# Side-chain replacements in a minibinder against a Burkholderia ASCH domain-containing protein

The target is an ASCH domain-containing protein from Burkholderia.

Target sequence: MKDIPAMPRSALSIVKPAVDDIVAGRKRVEIRSWAPPAMPLRDLVLVQNTIFLRQDGQEDPDGIALAMVDVMGVHDWTPDEARSQGKQWCAGYVCWELVNVRQIAPPVPCVAKRGIYALPDDFGKVS

Starting binder sequence: SLEETKKEMMKLYKEFESKFTEQQKKQVMQIMMEILKEGKEEGKSKEKTLKEFKNLLNEMANDQN

Backbone model:
Amino acid sequence: MKDIPAMPRSALSIVKPAVDDIVAGRKRVEIRSWAPPAMPLRDLVLVQNTIFLRQDGQEDPDGIALAMVDVMGVHDWTPDEARSQGKQWCAGYVCWELVNVRQIAPPVPCVAKRGIYALPDDFGKVS
Amino acid sequence: SLEETKKEMMKLYKEFESKFTEQQKKQVMQIMMEILKEGKEEGKSKEKTLKEFKNLLNEMANDQN
């Protein structure tokens, strides 16, 4: 809980169980078709949700903020890497190298959105 | 035709099907119908419609929101 910054924070939503896997150390990169908007990207909140959001503006009210990470590197996703991950490789994808993984405990409910978005001012507040 | 495009989309989906959960399979069917409808309404070519669907399949396969 005290690891959540007081300032407005950026979030990224990933479909279950990817953030569980990140917290457990089973997943060390996030695979995206686009690069992080800044490097390094620090204090990125990872929101786990259950549905794929196809279009901007779609939301999943059942998101759960489970972790905070730093993104300190990016590399091209390779066919060998995809095979070792059990995934089908696709050109143009990059791996965001996740470090300093910090579990958010207790988990914080929030609305999951597409891309990188700002968390509301009341994120993490108990009312 | 719309039917031909739908057949090609199903062919593409089958390449990913073994990687998807049952929830994802249900969602893909809904999305396929949405993309077909949008493509017709906006006058998109078969090629553009298939490209959009393939991009979404890859996003889904990587849990990308």

Binding has not been measured, and every structure and outcome described here is a computational prediction.

## N62L and D63H

Replacing the binder's Asn62 at the end of helix 3 and Asp63 in its C-terminal tail, as N62L and D63H, leaves the ranking essentially unchanged. Leu62 keeps the contact with target Ile31 and adds Trp77, Lys87 and Tyr93, while His63 preserves the backbone hydrogen bond to target Val15. These gains may be offset elsewhere, as binder Asn58 leaves target Tyr93 and binder Gln64 loses its hydrogen bonds to target Ser33. The starting design remains the baseline, from which mutants are made until one surpasses it.

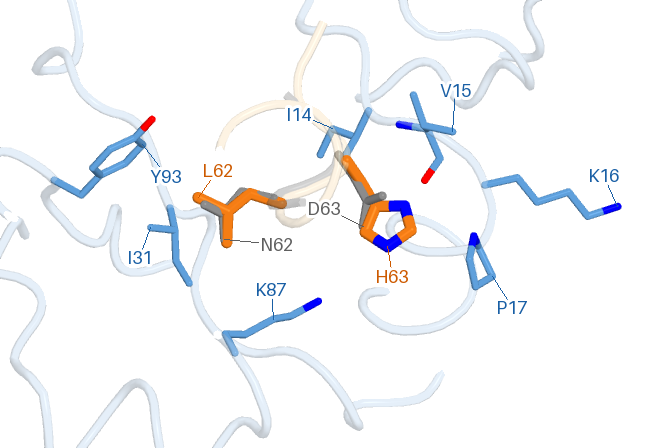
N62L and D63H, with old side chains in gray, new ones in orange, and target residues including Val15, Ile31 and Tyr93 in blue. Throughout, dashed lines are the polar contacts of just the one model drawn; the description keeps to bonds found in a majority of the models.

## D63L and Q64W

The tail mutant carrying D63L and Q64W ranks lower than the baseline. The pose shifts: Leu63 lies against target Arg32 and Phe52, without the backbone bond to Val15, and Trp64 trades target Arg32, Ser33 and Trp34 for Val15 and Phe52. The hydrophobic pair appears to draw the tail out of its hydrogen-bonded arrangement.

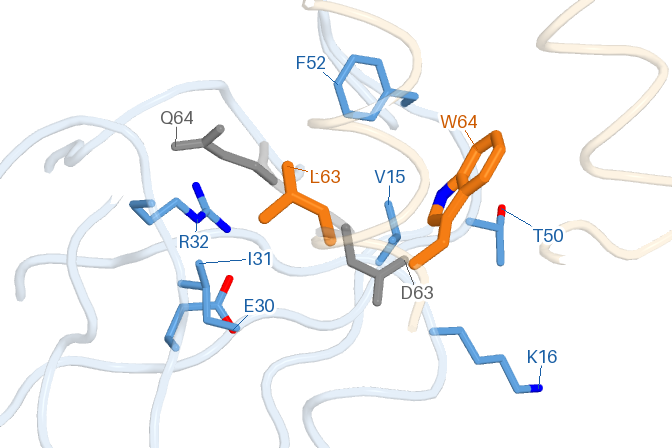
D63L and Q64W with target Val15, Arg32 and Phe52.

## Q64T

For Q64T, the predicted effect is negative. Whereas binder Gln64 reaches target Arg32, Ser33 and Trp34, threonine only grazes Lys87, and neighboring binder Asp63 loses hold of target Val15. A short, branched side chain probably seats the tail less well than glutamine.

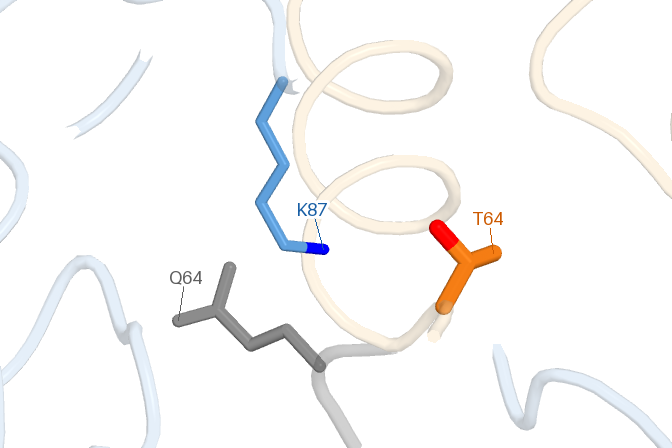
Q64T near target Lys87, with the old binder superimposed on the new pose.

## Q23L

Q23L, in helix 2, is neutral by the score. Glutamine only brushes target Thr50 and Ile51, and leucine only Thr50, so this peripheral position seems to contribute little. Binder Gln64 loses its hydrogen bond to target Trp34 at no evident cost.

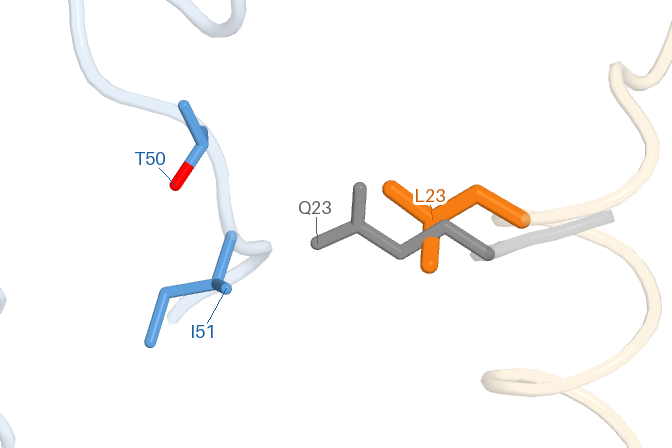
Q23L beside target Thr50 and Ile51.

## L56A and D63S

With L56A in helix 3 and D63S in the tail, the binder is predicted to bind more tightly, and this mutant becomes the baseline. Alanine largely gives up leucine's packing against target Phe52 and Arg54, while serine holds target Val15 as aspartate does. Hydrogen bonds to target Lys87 and Trp34 disappear elsewhere. The contacts do not explain the gain, and neither replacement can be credited alone.

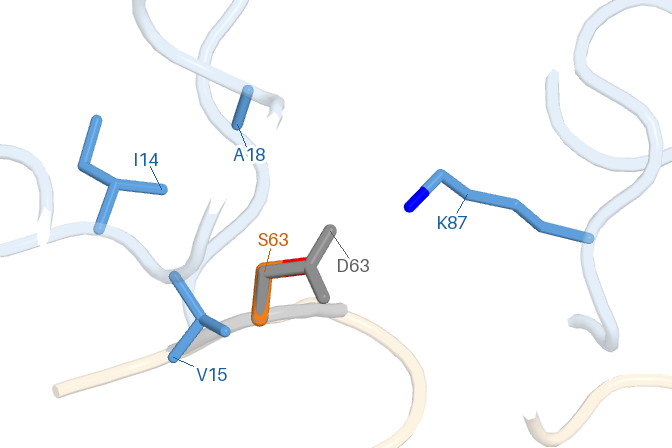
D63S with target Ile14, Val15, Ala18 and Lys87.

## E15D and E38Y

Combining E15D in helix 1 with E38Y in helix 2 has a strongly negative predicted effect. Position 15 makes only glancing contact with target Gln88 either way. Binder Glu38, however, forms a salt bridge with target Arg54, and tyrosine finds no stable partner. Losing that charge pair is the likelier cause, although it is not tested separately.

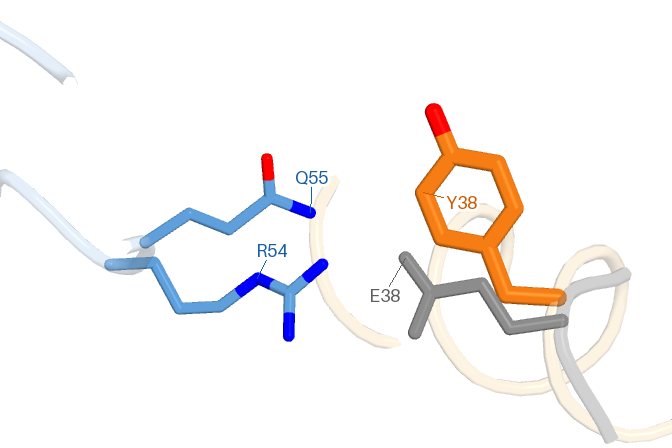
E38Y with target Arg54 and Gln55.

## S63N

The tail replacement S63N ranks higher and is carried into the baseline. Both residues rest against target Val15 and share a backbone hydrogen bond with it, so the contacts offer no explanation. Asparagine may simply suit the local backbone shape better.

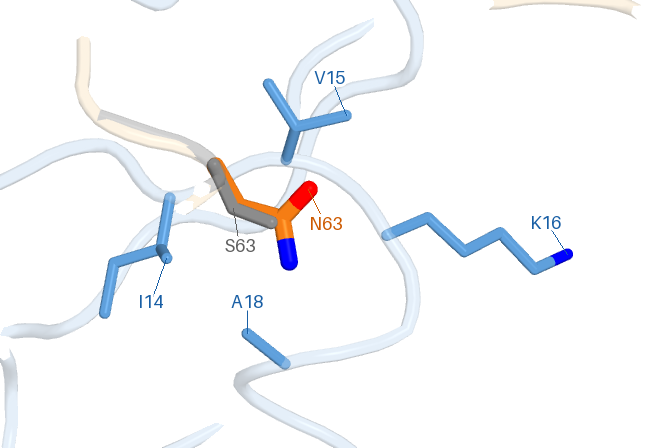
S63N alongside target Ile14, Val15, Lys16 and Ala18.

## F16H and E38Q

The mutant with F16H in helix 1 and E38Q in helix 2 is inferior by the score. Histidine retains little of phenylalanine's packing against target Gln88. At position 38, the neutral amide forfeits both the salt bridge to target Arg54 and a hydrogen bond to Gln55. Either replacement could be responsible, but the result again fits a preference for negative charge near Arg54.

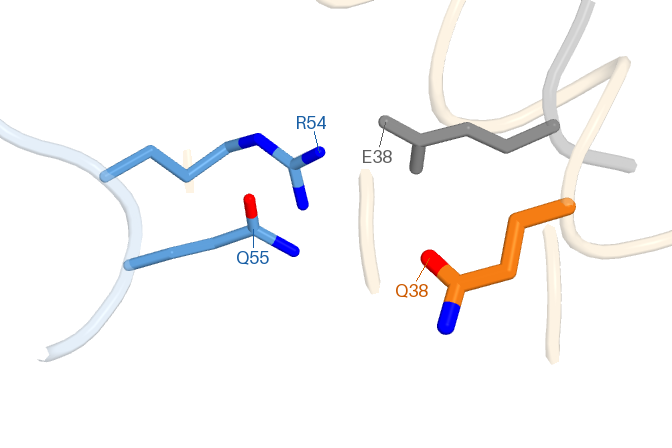
E38Q with target Arg54 and Gln55.

## K19S and N58W

K19S in helix 1 and N58W in helix 3 give a mutant predicted to bind more weakly. Serine drops lysine's light contacts with target Gly86, Lys87 and Gln88. Tryptophan keeps asparagine's partners, target Cys90 and Tyr93, and extends to Gln88 and Trp89, while binder Gln64 loses its bond to the backbone of target Ser33. Broader coverage of this target loop is not enough to benefit the pair.

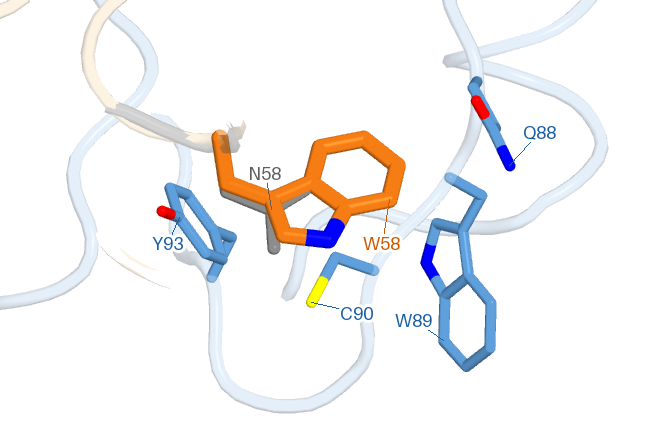
N58W with target Gln88, Trp89, Cys90 and Tyr93.

## E15T and Q27E

The predicted effect of E15T in helix 1 with Q27E in helix 2 is positive, and both join the baseline. Position 15 still only skims target Gln88. Glu27 retains the hydrogen bond to the backbone of target Phe52 but no longer packs against that residue, and binder Gln64 loses its bond to the backbone of target Ser33. No new contact accounts for the improvement, which belongs to the pair.

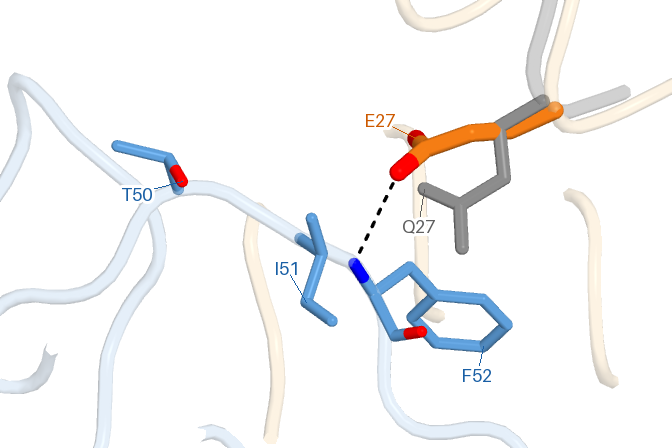
Q27E beside target Thr50, Ile51 and Phe52.

## N58Y and N63D

Introducing N58Y in helix 3 and N63D in the tail lowers the ranking. Tyr58 adds hydrogen bonds to target Gln88 and the Trp89 backbone, and binder Thr15 also bonds to Gln88, although binder Lys19 leaves target Lys87. Asp63 keeps the contacts with target Val15. The cost may lie in surrendering Asn63, in the bulk at position 58, or in both.

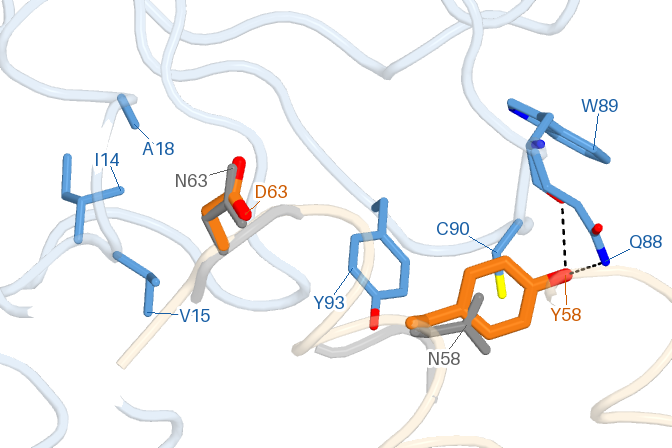
N58Y and N63D with target residues including Val15, Gln88, Trp89 and Tyr93.

## I35D and N63I

The mutant pairing I35D in helix 2 with N63I in the tail ranks far lower. It cannot be placed reliably on the target, so its contacts are unknown. In the baseline, binder Ile35 lies against target Arg54 and binder Asn63 against target Val15. Removing nonpolar packing at the first site and adding a branched hydrophobic residue at the second are both plausible causes.

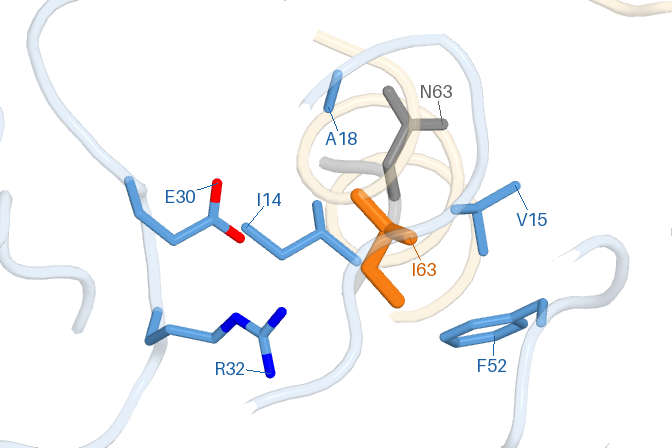
N63I with target residues including Val15, Arg32 and Phe52.

## N63M

With N63M alone, the binder is predicted to bind much more weakly. Methionine preserves the interactions with target Val15 and also reaches Pro17, but binder Lys19 and Ala61 lose their contacts with target Lys87. These modest changes hardly explain so large a drop. A long nonpolar side chain may be ill suited to this part of the tail.

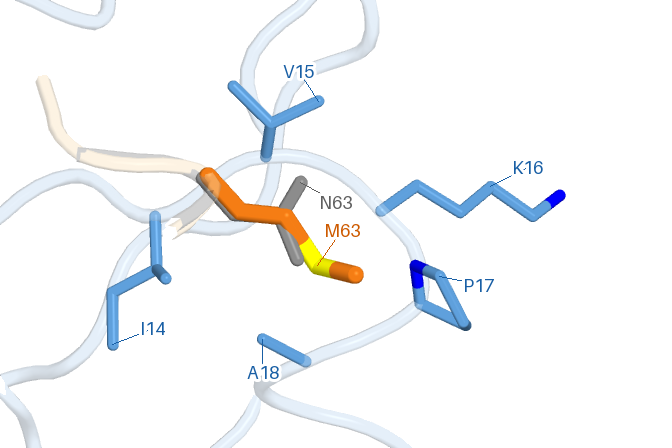
N63M along the target segment from Ile14 to Ala18.

## N65S

N65S, at the binder's C-terminus, is inferior by the score. Asn65 hydrogen bonds to the backbones of target Ser13, Ile51, Leu53 and Gly115 and packs against Phe52. Serine loses these interactions while keeping the bonds to target Arg32 and Asn49, and binder Ala61 releases target Lys87. The small hydroxyl probably cannot span a site that the amide bridges.

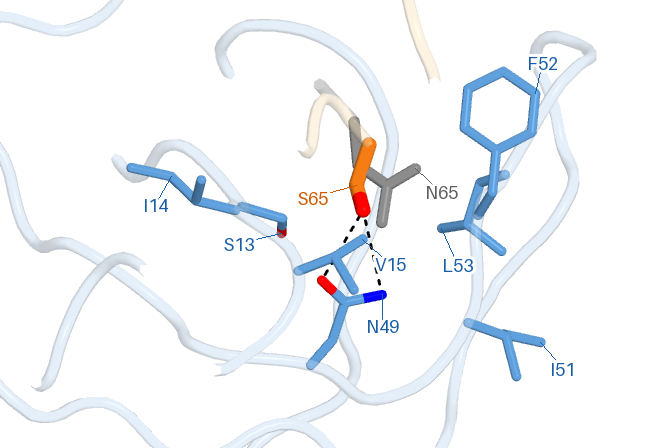
N65S among target Ser13, Asn49, Ile51, Phe52 and Leu53.

## E27Y and A56M

For E27Y in helix 2 with A56M in helix 3, the predicted effect is strongly negative. Both side chains gain packing against target Phe52, Tyr27 keeps the bond to its backbone, and Met56 also presses on target Arg54. Meanwhile, binder Ile35 loses target Arg54 and binder Lys19 loses target Lys87. Crowding around Phe52 and Arg54 is a possible explanation, though the two replacements cannot be separated.

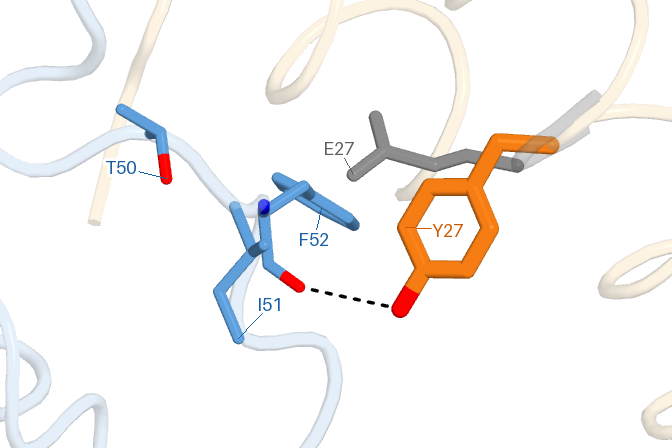
E27Y beside target Thr50, Ile51 and Phe52.

## N58Y and E59V

The adjacent helix 3 replacements N58Y and E59V rank far below the baseline. No dependable pose emerges. Baseline Glu59 lies against target Phe52 and forms a salt bridge with Arg114, which valine cannot do. Since the earlier Tyr58 mutant keeps a defined pose, losing the glutamate may be the larger problem.

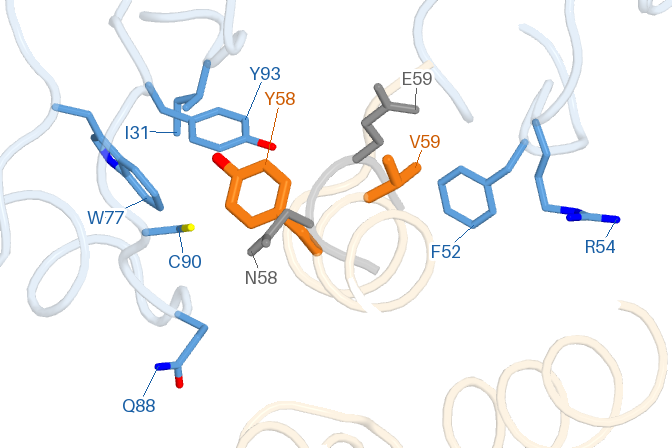
N58Y and E59V with target residues including Phe52, Arg54, Cys90 and Tyr93.

## The design carrying E15T, Q27E, L56A and D63N

The best design overall combines E15T, Q27E, L56A and D63N, the last reached by way of serine. It ranks far higher than the starting binder, and its interface is predicted with confidence.

Final binder sequence: SLEETKKEMMKLYKTFESKFTEQQKKEVMQIMMEILKEGKEEGKSKEKTLKEFKNALNEMANNQN

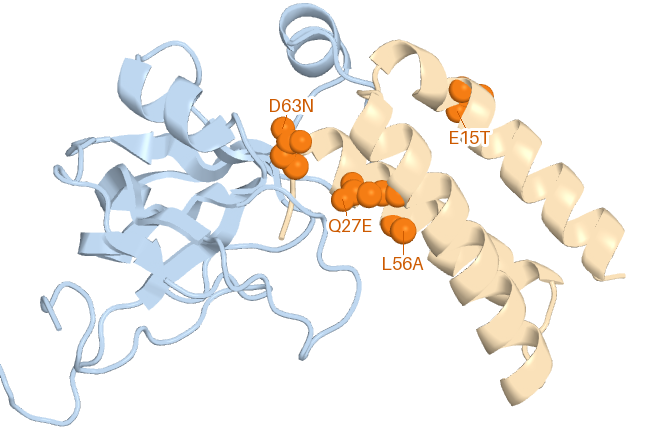
The final complex, with the target in pale blue, the binder in pale orange, and side chains that differ from the start as orange spheres.

## What the predictions favor

The predictions favor a polar binder tail that hydrogen bonds to the target backbone. Binder Asn65 anchors it between target Ser13 and the segment from Asn49 to Leu53, and outperforms serine. At binder position 63, beside target Val15, asparagine is preferred to serine and strongly preferred to methionine. At position 64, against target Arg32, glutamine is preferred to threonine.

On the helices, the favored design surrounds target Phe52 and Arg54 with nonpolar binder residues Ile31, Ile35 and Met60. Acidic side chains meet the target's arginines, with binder Glu34 and Glu38 at Arg54 and binder Glu59 at Arg114. Binder Phe16, Lys19 and Asn58 line the target loop from Gly86 to Tyr93.

Paired replacements suggest, less certainly, keeping binder Glu27 and a small residue at position 56, and avoiding large aromatics at position 58 or loss of charge at positions 38 and 59. Extra contact is a poor guide by itself: none of the mutants that introduce a large hydrophobic or aromatic side chain improves predicted binding.